# A helical minibinder against an Enterococcus MoaB/Mog protein

The target is a MoaB/Mog domain-containing protein from Enterococcus, or possibly one domain of it: MKLYRLGIITLSDKGAQGLRQDESGDLIEKMLKDQFEIIDRILIPDEKEALKQTLIDWCSTCELILTTGGTGLGVRDITPETTMSIADKEIPGISEGMRMLSIKKTPFGMLSRGVAVQRDKTLIINLPGSPKAVEEILTYLQPILSHALDILTDRKTEH

The starting design is a minibinder of 73 residues: QRELSPAEFFLKYAKKYRPFFRLVRRAAKNGKLSPRMEEFYDKAQRSLLLGEEPDPEFEREFKEVLREAKAAQ

The predicted pose of the binder on its target:
Amino acid sequence: MKLYRLGIITLSDKGAQGLRQDESGDLIEKMLKDQFEIIDRILIPDEKEALKQTLIDWCSTCELILTTGGTGLGVRDITPETTMSIADKEIPGISEGMRMLSIKKTPFGMLSRGVAVQRDKTLIINLPGSPKAVEEILTYLQPILSHALDILTDRKTEH
Amino acid sequence: QRELSPAEFFLKYAKKYRPFFRLVRRAAKNGKLSPRMEEFYDKAQRSLLLGEEPDPEFEREFKEVLREAKAAQ
């Protein structure tokens, strides 16, 4: 069977420096390149409409979309609200698991607002912006991603 | 008239550049990435992130680079 298709979105307001220093996006690609076919990757401005359009457009071709950035408390941290605005369902167990892991590392994990949702046959998960947090969360989530997508896409699993 | 914000520029041009980005990424995966494809990928990505038009030569050459990327599949 073909690998599920992954899209990676980095939200950045750092201009040209963001283009040269997307360490979190690089790490996502490195960790998941053998499990997923990575068909899309983009840096976008930290703007609600750019994210919304990208999420909607990519749902037609990706089964998994991972965002990094925009999950804090700043006025430009719009990723969770934008993600929920186009969701069919929220998957609170994933977001709770991510937050539990972050809180174990630092009390500042209480401030993270990343969500996980389903739209059509696409799973969308908001990862934090820091590469360290991305690595820890993906290590935790990676074992369940293919199974979740098997269920979401109605794919028959091998024994 | 007025300059587009980064978001307005993104909404206007993202559809144009997205198929190109996919082709270049696939070419890179297959070991067929050229310096020209990489240069134009970086220019298009920078333009979308910053809301800035690429240099004037970009539009003249983009169709040829797109054809090169398609041929690298």

The site centers on a target strand running from Asp40 to Ile44. Its Ile42, Leu43 and Ile44 offer hydrophobic surface, while the target's Glu29, Asp40 and Asp57 supply negative charge. The binder's first helix brings Phe10, Leu11, Phe21 and several arginines to this strand and the helices beside it. Its second helix lies against the strand and the target's Gly15 and Leu19.

All structures and binding outcomes here are computational estimates, and none has been measured. Each design is made from the best design so far and compared with it.

## The two sides of the target strand

The first design changes binder arginine 22 to isoleucine and leucine 49 to tyrosine, and it comes out ahead in the prediction. On the second helix, Tyr49 keeps leucine's packing against target Gly15, Leu19, Leu43, Ile44 and Pro45, and adds hydrogen bonds to the backbone of target Ser12, Lys14 and Gly15. On the first, Ile22 gives up a salt bridge to target Asp40 and a hydrogen bond to Thr61, and only grazes the surface. Meanwhile binder Arg26 pairs with target Glu37, and binder Arg18 leaves target Asp57. Tyrosine's combination of ring and hydroxyl may explain the gain, but neither mutation is tested alone. Both are carried forward.

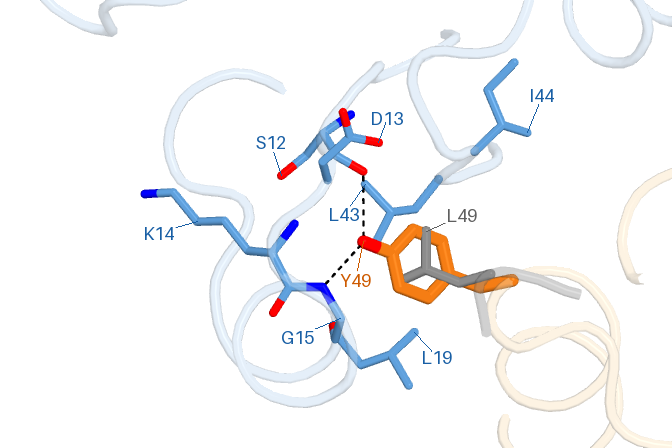
Leucine 49 to tyrosine, with the old side chain gray, the new one orange, and target residues including Ser12, Lys14, Gly15 and Leu43 blue. Dashes in these pictures mark polar contacts in a single prediction; a bond that most other predictions lack is treated as absent in the text.

Changing arginine 18 to methionine and tyrosine 49 to glutamate is computed to be strongly unfavorable. Before the change, binder Arg18 pairs with target Asp40, rests on Trp58 and hydrogen-bonds to Thr61. Methionine lacks the charge for that role, and glutamate would bring a carboxylate to the largely nonpolar patch under Tyr49. These reasons are inferences, since the variant cannot be placed reliably on the target.

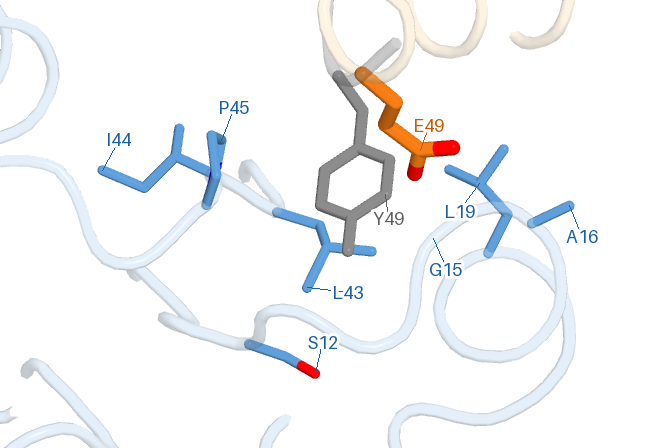
Tyrosine 49 to glutamate, overlaid on the earlier pose beside target Gly15, Leu19, Leu43 and Pro45.

With phenylalanine 10 to tyrosine, arginine 25 to histidine and arginine 46 to methionine, the binder ranks far lower. No dependable pose emerges. In the best design so far, Phe10 lies on target Ile42, Ile44 and Ala50, and binder Arg46 on target Leu19. Binder Arg25 forms a salt bridge with target Glu29 and a hydrogen bond to the Ile38 backbone. Shorter, mostly uncharged histidine probably replaces it poorly, though the mutations are not separated.

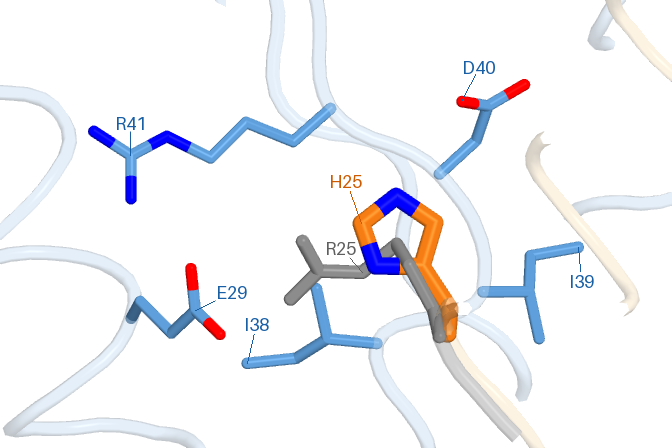
Arginine 25 to histidine, overlaid on the earlier pose near target Glu29, Ile38 and Asp40.

Alanine 7 to asparagine with phenylalanine 10 to leucine is heavily disfavored by the calculation. Binder Ala7 has no stable contact to lose, whereas leucine may cover target Ile42, Ile44 and Ala50 less fully than the aromatic ring does. The modelled complex is too uncertain to confirm this.

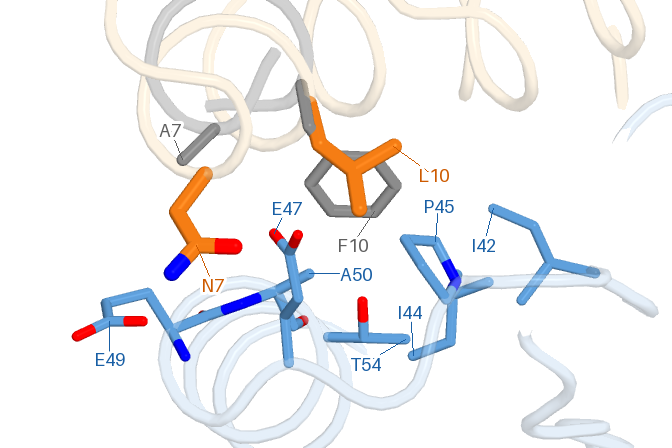
Alanine 7 to asparagine and phenylalanine 10 to leucine, overlaid on the earlier pose near target Ile42, Ile44, Glu49 and Ala50.

## Charged and hydrophobic contacts along the first helix

The next design changes leucine 11 to threonine and arginine 25 to tyrosine, and it comes out behind in the prediction. The binder adopts a different pose. Its Thr11 loses leucine's contact with target Gln53, and its Tyr25 lies against target Asp34 and Gln35 in place of arginine's pairing with Glu29.

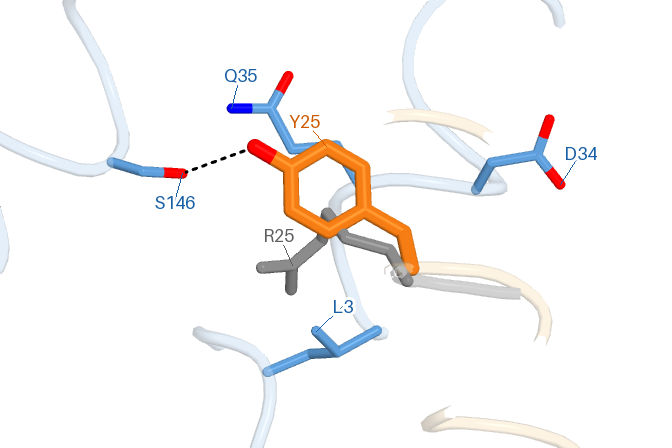
Arginine 25 to tyrosine near target Asp34 and Gln35, with the old binder overlaid on the new pose.

Isoleucine 22 to methionine together with leucine 48 to methionine is predicted to be highly deleterious. Both original side chains are peripheral: binder Ile22 brushes target Ile39 and Asp40, and binder Leu48, on the second helix, brushes target Ile42. The variant has no trustworthy pose, and such light contacts do not explain so large a drop.

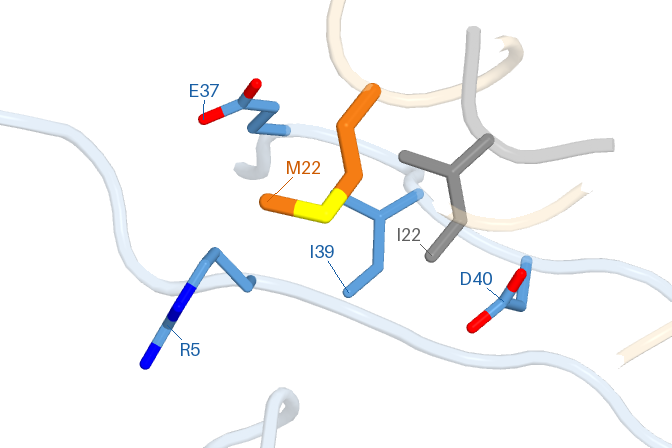
Isoleucine 22 to methionine beside target Glu37, Ile39 and Asp40.

Made alone, arginine 25 to tyrosine ranks lower. The pose changes again, with the ring against target Met1, Asp34 and Gln35, and the bonds to target Glu29 and Ile38 are gone. This mutation is thus enough to move the modelled binder without any change at position 11, which suggests that Arg25 helps align the helix on the target.

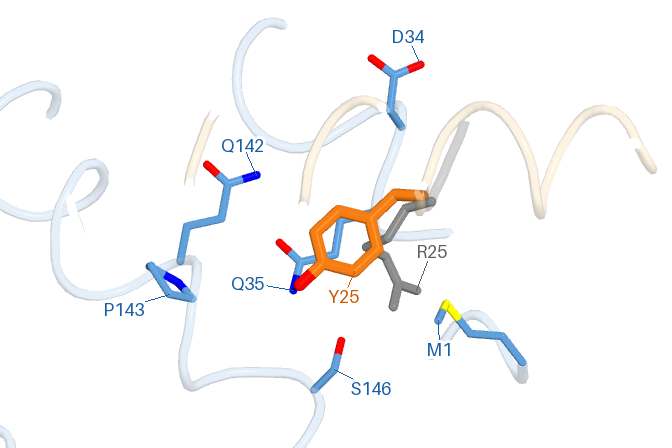
Arginine 25 to tyrosine near target Met1, Asp34 and Gln35, with the old binder overlaid on the new pose.

A design combining phenylalanine 10 to arginine with arginine 25 to lysine falls far behind in the prediction. Its placement is unresolved. Arginine at position 10 would put a charge on the target's hydrophobic Ile42 and Ile44. Lysine keeps the charge at position 25, but may be less able than a guanidinium group to engage target Glu29 and the Ile38 backbone together.

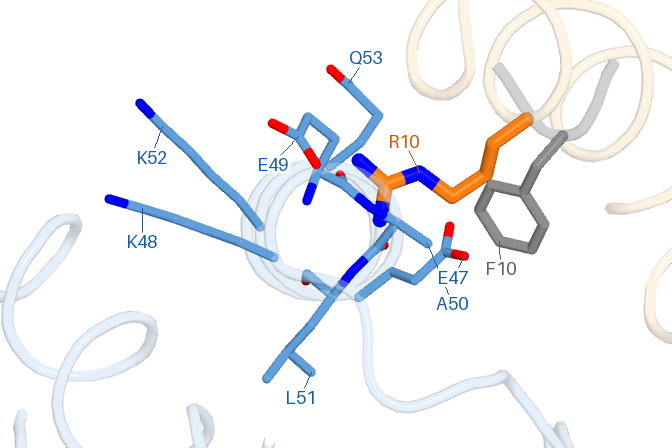
Phenylalanine 10 to arginine, overlaid on the earlier pose near target Glu49, Ala50 and Gln53.

Lysine 15 to arginine, on its own, is computed to be favorable. The lysine only skims target Gln53 and Asp57, whereas arginine forms a salt bridge with Asp57. Its longer reach and broad charged end probably suit the distance to this carboxylate. Binder Ala7 also settles against target Glu49, and binder Leu50 against target Gly15. Arg15 joins Ile22 and Tyr49 in the best design so far.

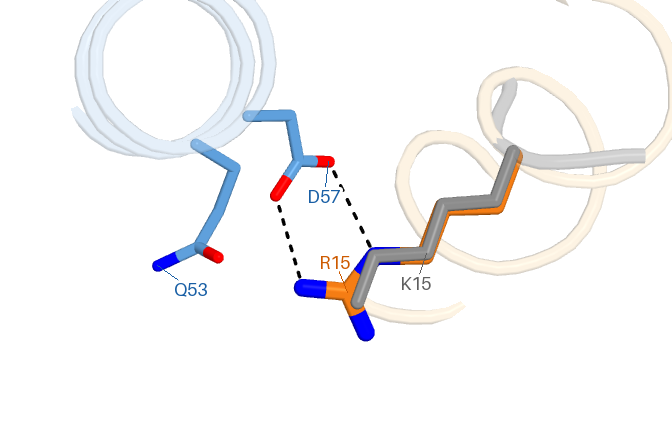
Lysine 15 to arginine beside target Gln53 and Asp57.

Alanine 7 to valine, leucine 11 to isoleucine and arginine 46 to leucine are together predicted to be beneficial. The direct contacts change little. Val7 lightly touches target Glu47 and Glu49, where alanine rested on Glu49; Ile11 keeps target Gln53; and Leu46 keeps target Leu19, a natural partner for a nonpolar side chain. Binder Arg15 gains packing against target Asp57, while binder Tyr49 loses some contacts, including those with target Lys14 and Leu19. No single mutation can be credited, and all three are kept.

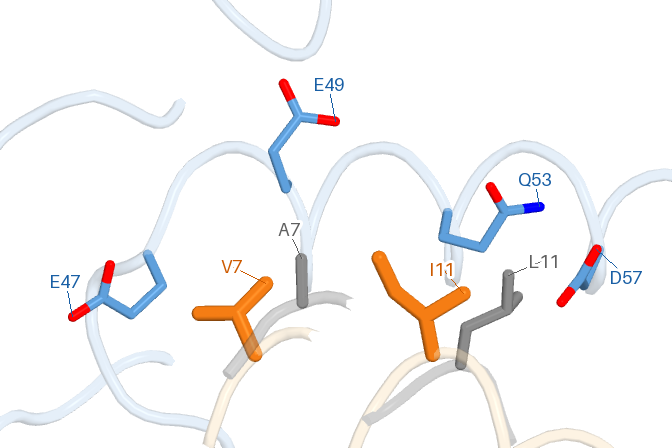
Leucine 11 to isoleucine and alanine 7 to valine near target Glu47, Glu49 and Gln53.

By itself, phenylalanine 10 to tyrosine is predicted to be neutral. The ring still covers target Ile42, Ile44 and Ala50, and the hydroxyl adds a hydrogen bond to target Thr54. That bond may merely repay the cost of taking the hydroxyl out of water. The result also hints that the earlier design containing Tyr10 suffered from its other mutations. Phe10 stays.

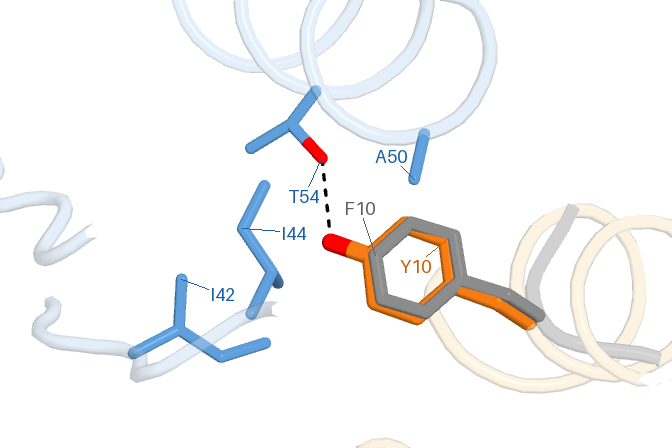
Phenylalanine 10 to tyrosine among target Ile42, Ile44, Ala50 and Thr54.

When phenylalanine 10 to tyrosine is joined by isoleucine 11 to alanine, the design ranks lower. Tyr10 makes the same contacts as it does alone, but Ala11 scarcely reaches target Gln53, on which isoleucine rests. Because the tyrosine alone is neutral in the calculation, lost bulk at position 11 is the likely cause, and new packing of binder Val7 against target Glu49 does not make up for it.

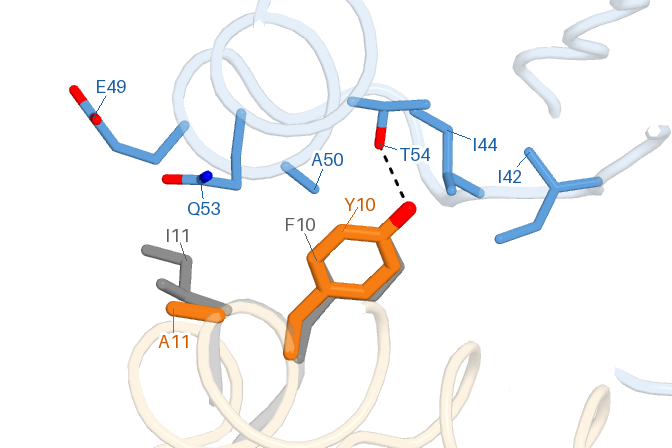
Phenylalanine 10 to tyrosine and isoleucine 11 to alanine near target Ile42, Ile44, Gln53 and Thr54.

## The framework around the interface

The calculation is next applied to alanine 44 to leucine, serine 47 to threonine and phenylalanine 62 to tyrosine, and it strongly disfavors them. These positions, in the binder's second and third helices, make no lasting target contact before or after. The only new contact, binder Ile11 against target Glu49, does not explain the result. The larger side chains may disturb the binder's own packing.

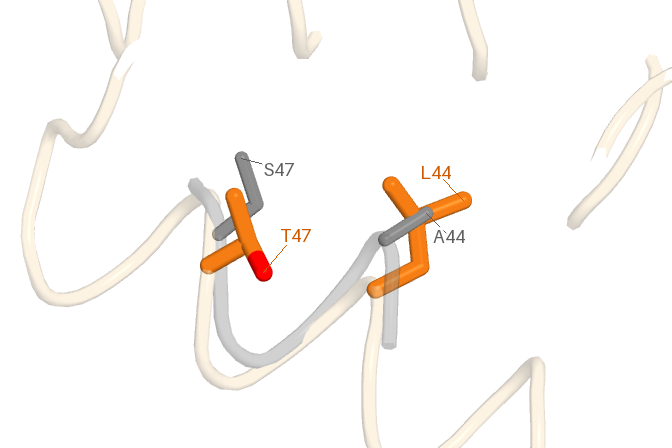
Alanine 44 to leucine and serine 47 to threonine, with no target residue close enough to draw.

Changing phenylalanine 9 to asparagine in the first helix and glutamate 53 to glutamine in a binder loop is favored by the calculation. Neither position holds a steady target contact in either form, so the effect is presumably indirect. Binder Phe10 now also reaches target Pro45, and binder Ile11 extends over target Glu49 and Ala50, while binder Tyr49 loses its hydrogen bonds to the backbone of target Ser12 and Gly15. Shedding a negative charge might also help against an acidic site. Both mutations are carried forward.

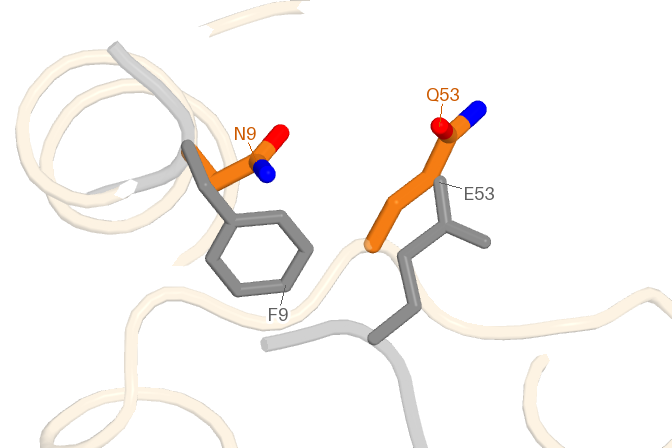
Phenylalanine 9 to asparagine and glutamate 53 to glutamine, with no target residue near enough to show.

## The surface around target Asp40

A design with phenylalanine 21 to tryptophan, alanine 27 to leucine and serine 34 to threonine comes out far behind in the prediction. Trp21 presses on target Asp40, which phenylalanine only grazes, while binder positions 27 and 34 remain without stable contacts. Binder Tyr49 regains its hydrogen bonds to target Ser12 and Gly15 but loses Ala16, and binder Phe10 loses target Pro45. The larger ring may crowd Asp40, although these mixed changes give no clear explanation.

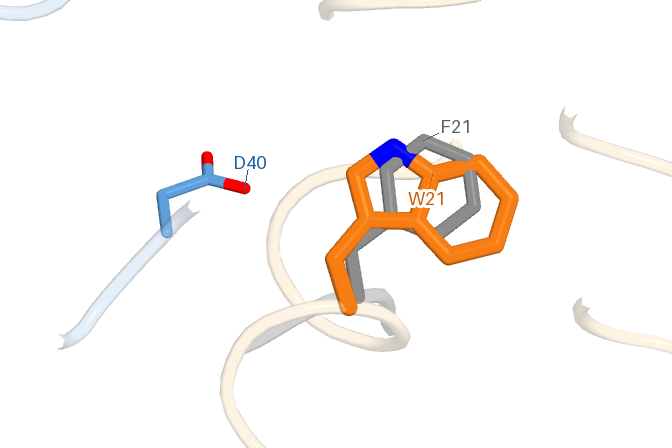
Phenylalanine 21 to tryptophan beside target Asp40.

Arginine 18 to histidine, arginine 25 to isoleucine and glutamine 45 to histidine are jointly computed to be very unfavorable. No reliable complex is obtained. Binder Gln45 makes only glancing contact with target Leu19 and the strand, so the likelier cause is removal of the arginines that pair with target Asp40 and Glu29.

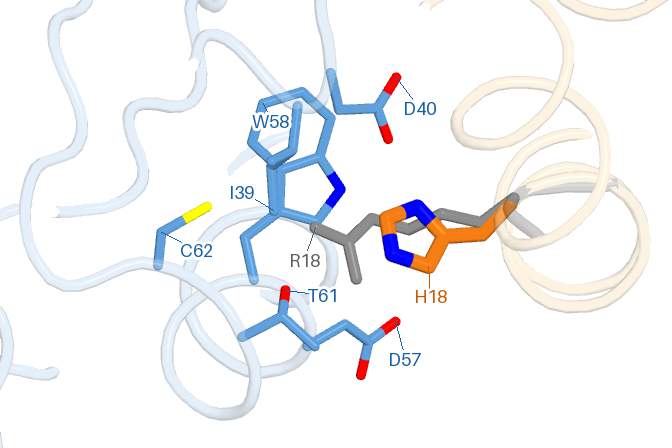
Arginine 18 to histidine, overlaid on the earlier pose near target Asp40, Trp58 and Thr61.

## The interface as a whole

The best design overall carries Val7, Asn9, Ile11, Arg15, Ile22, Leu46, Tyr49 and Gln53 as its changes from the start. It ranks far higher than the starting design, and its interface is predicted with confidence.

Its sequence is: QRELSPVENFIKYARKYRPFFILVRRAAKNGKLSPRMEEFYDKAQLSLYLGEQPDPEFEREFKEVLREAKAAQ

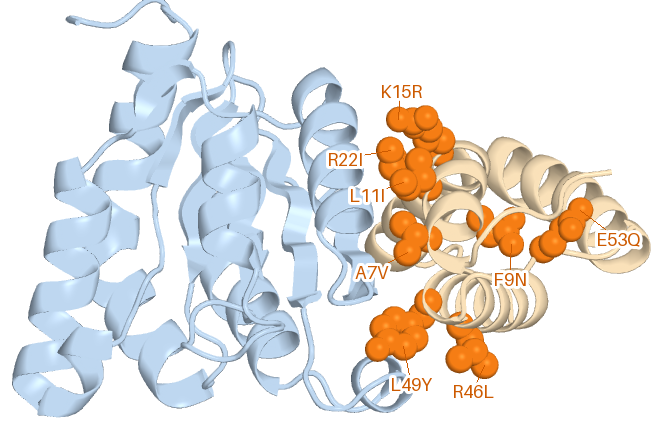
The whole final complex, with the target pale blue, the binder pale orange and side chains that differ from the start as orange spheres.

The predictions favor a binder that covers the target's hydrophobic strand with aromatic rings. At binder position 10, phenylalanine or tyrosine suits target Ile42, Ile44 and Ala50. At position 49, tyrosine spans target Gly15, Ala16, Leu43, Ile44 and Pro45, and its hydrogen bonds appear dispensable. Substantial aliphatic side chains complete the packing, with binder Ile11 on target Glu49, Ala50 and Gln53, and binder Leu46 on target Leu19.

They also favor a row of arginines facing the acidic surface: binder Arg15, Arg18, Arg25 and Arg26 pair with target Asp57, Asp40, Glu29 and Glu37, respectively. The evidence is clearest at positions 15 and 25, where single mutations test it.

The calculation disfavors designs that replace binder Arg18 or Arg25, remove the ring at position 10 or 49, or shrink position 11, though most of these changes come in combinations. Added bulk at position 21 or in the supporting helices also calls for caution, since designs can rank far lower even when they gain contacts.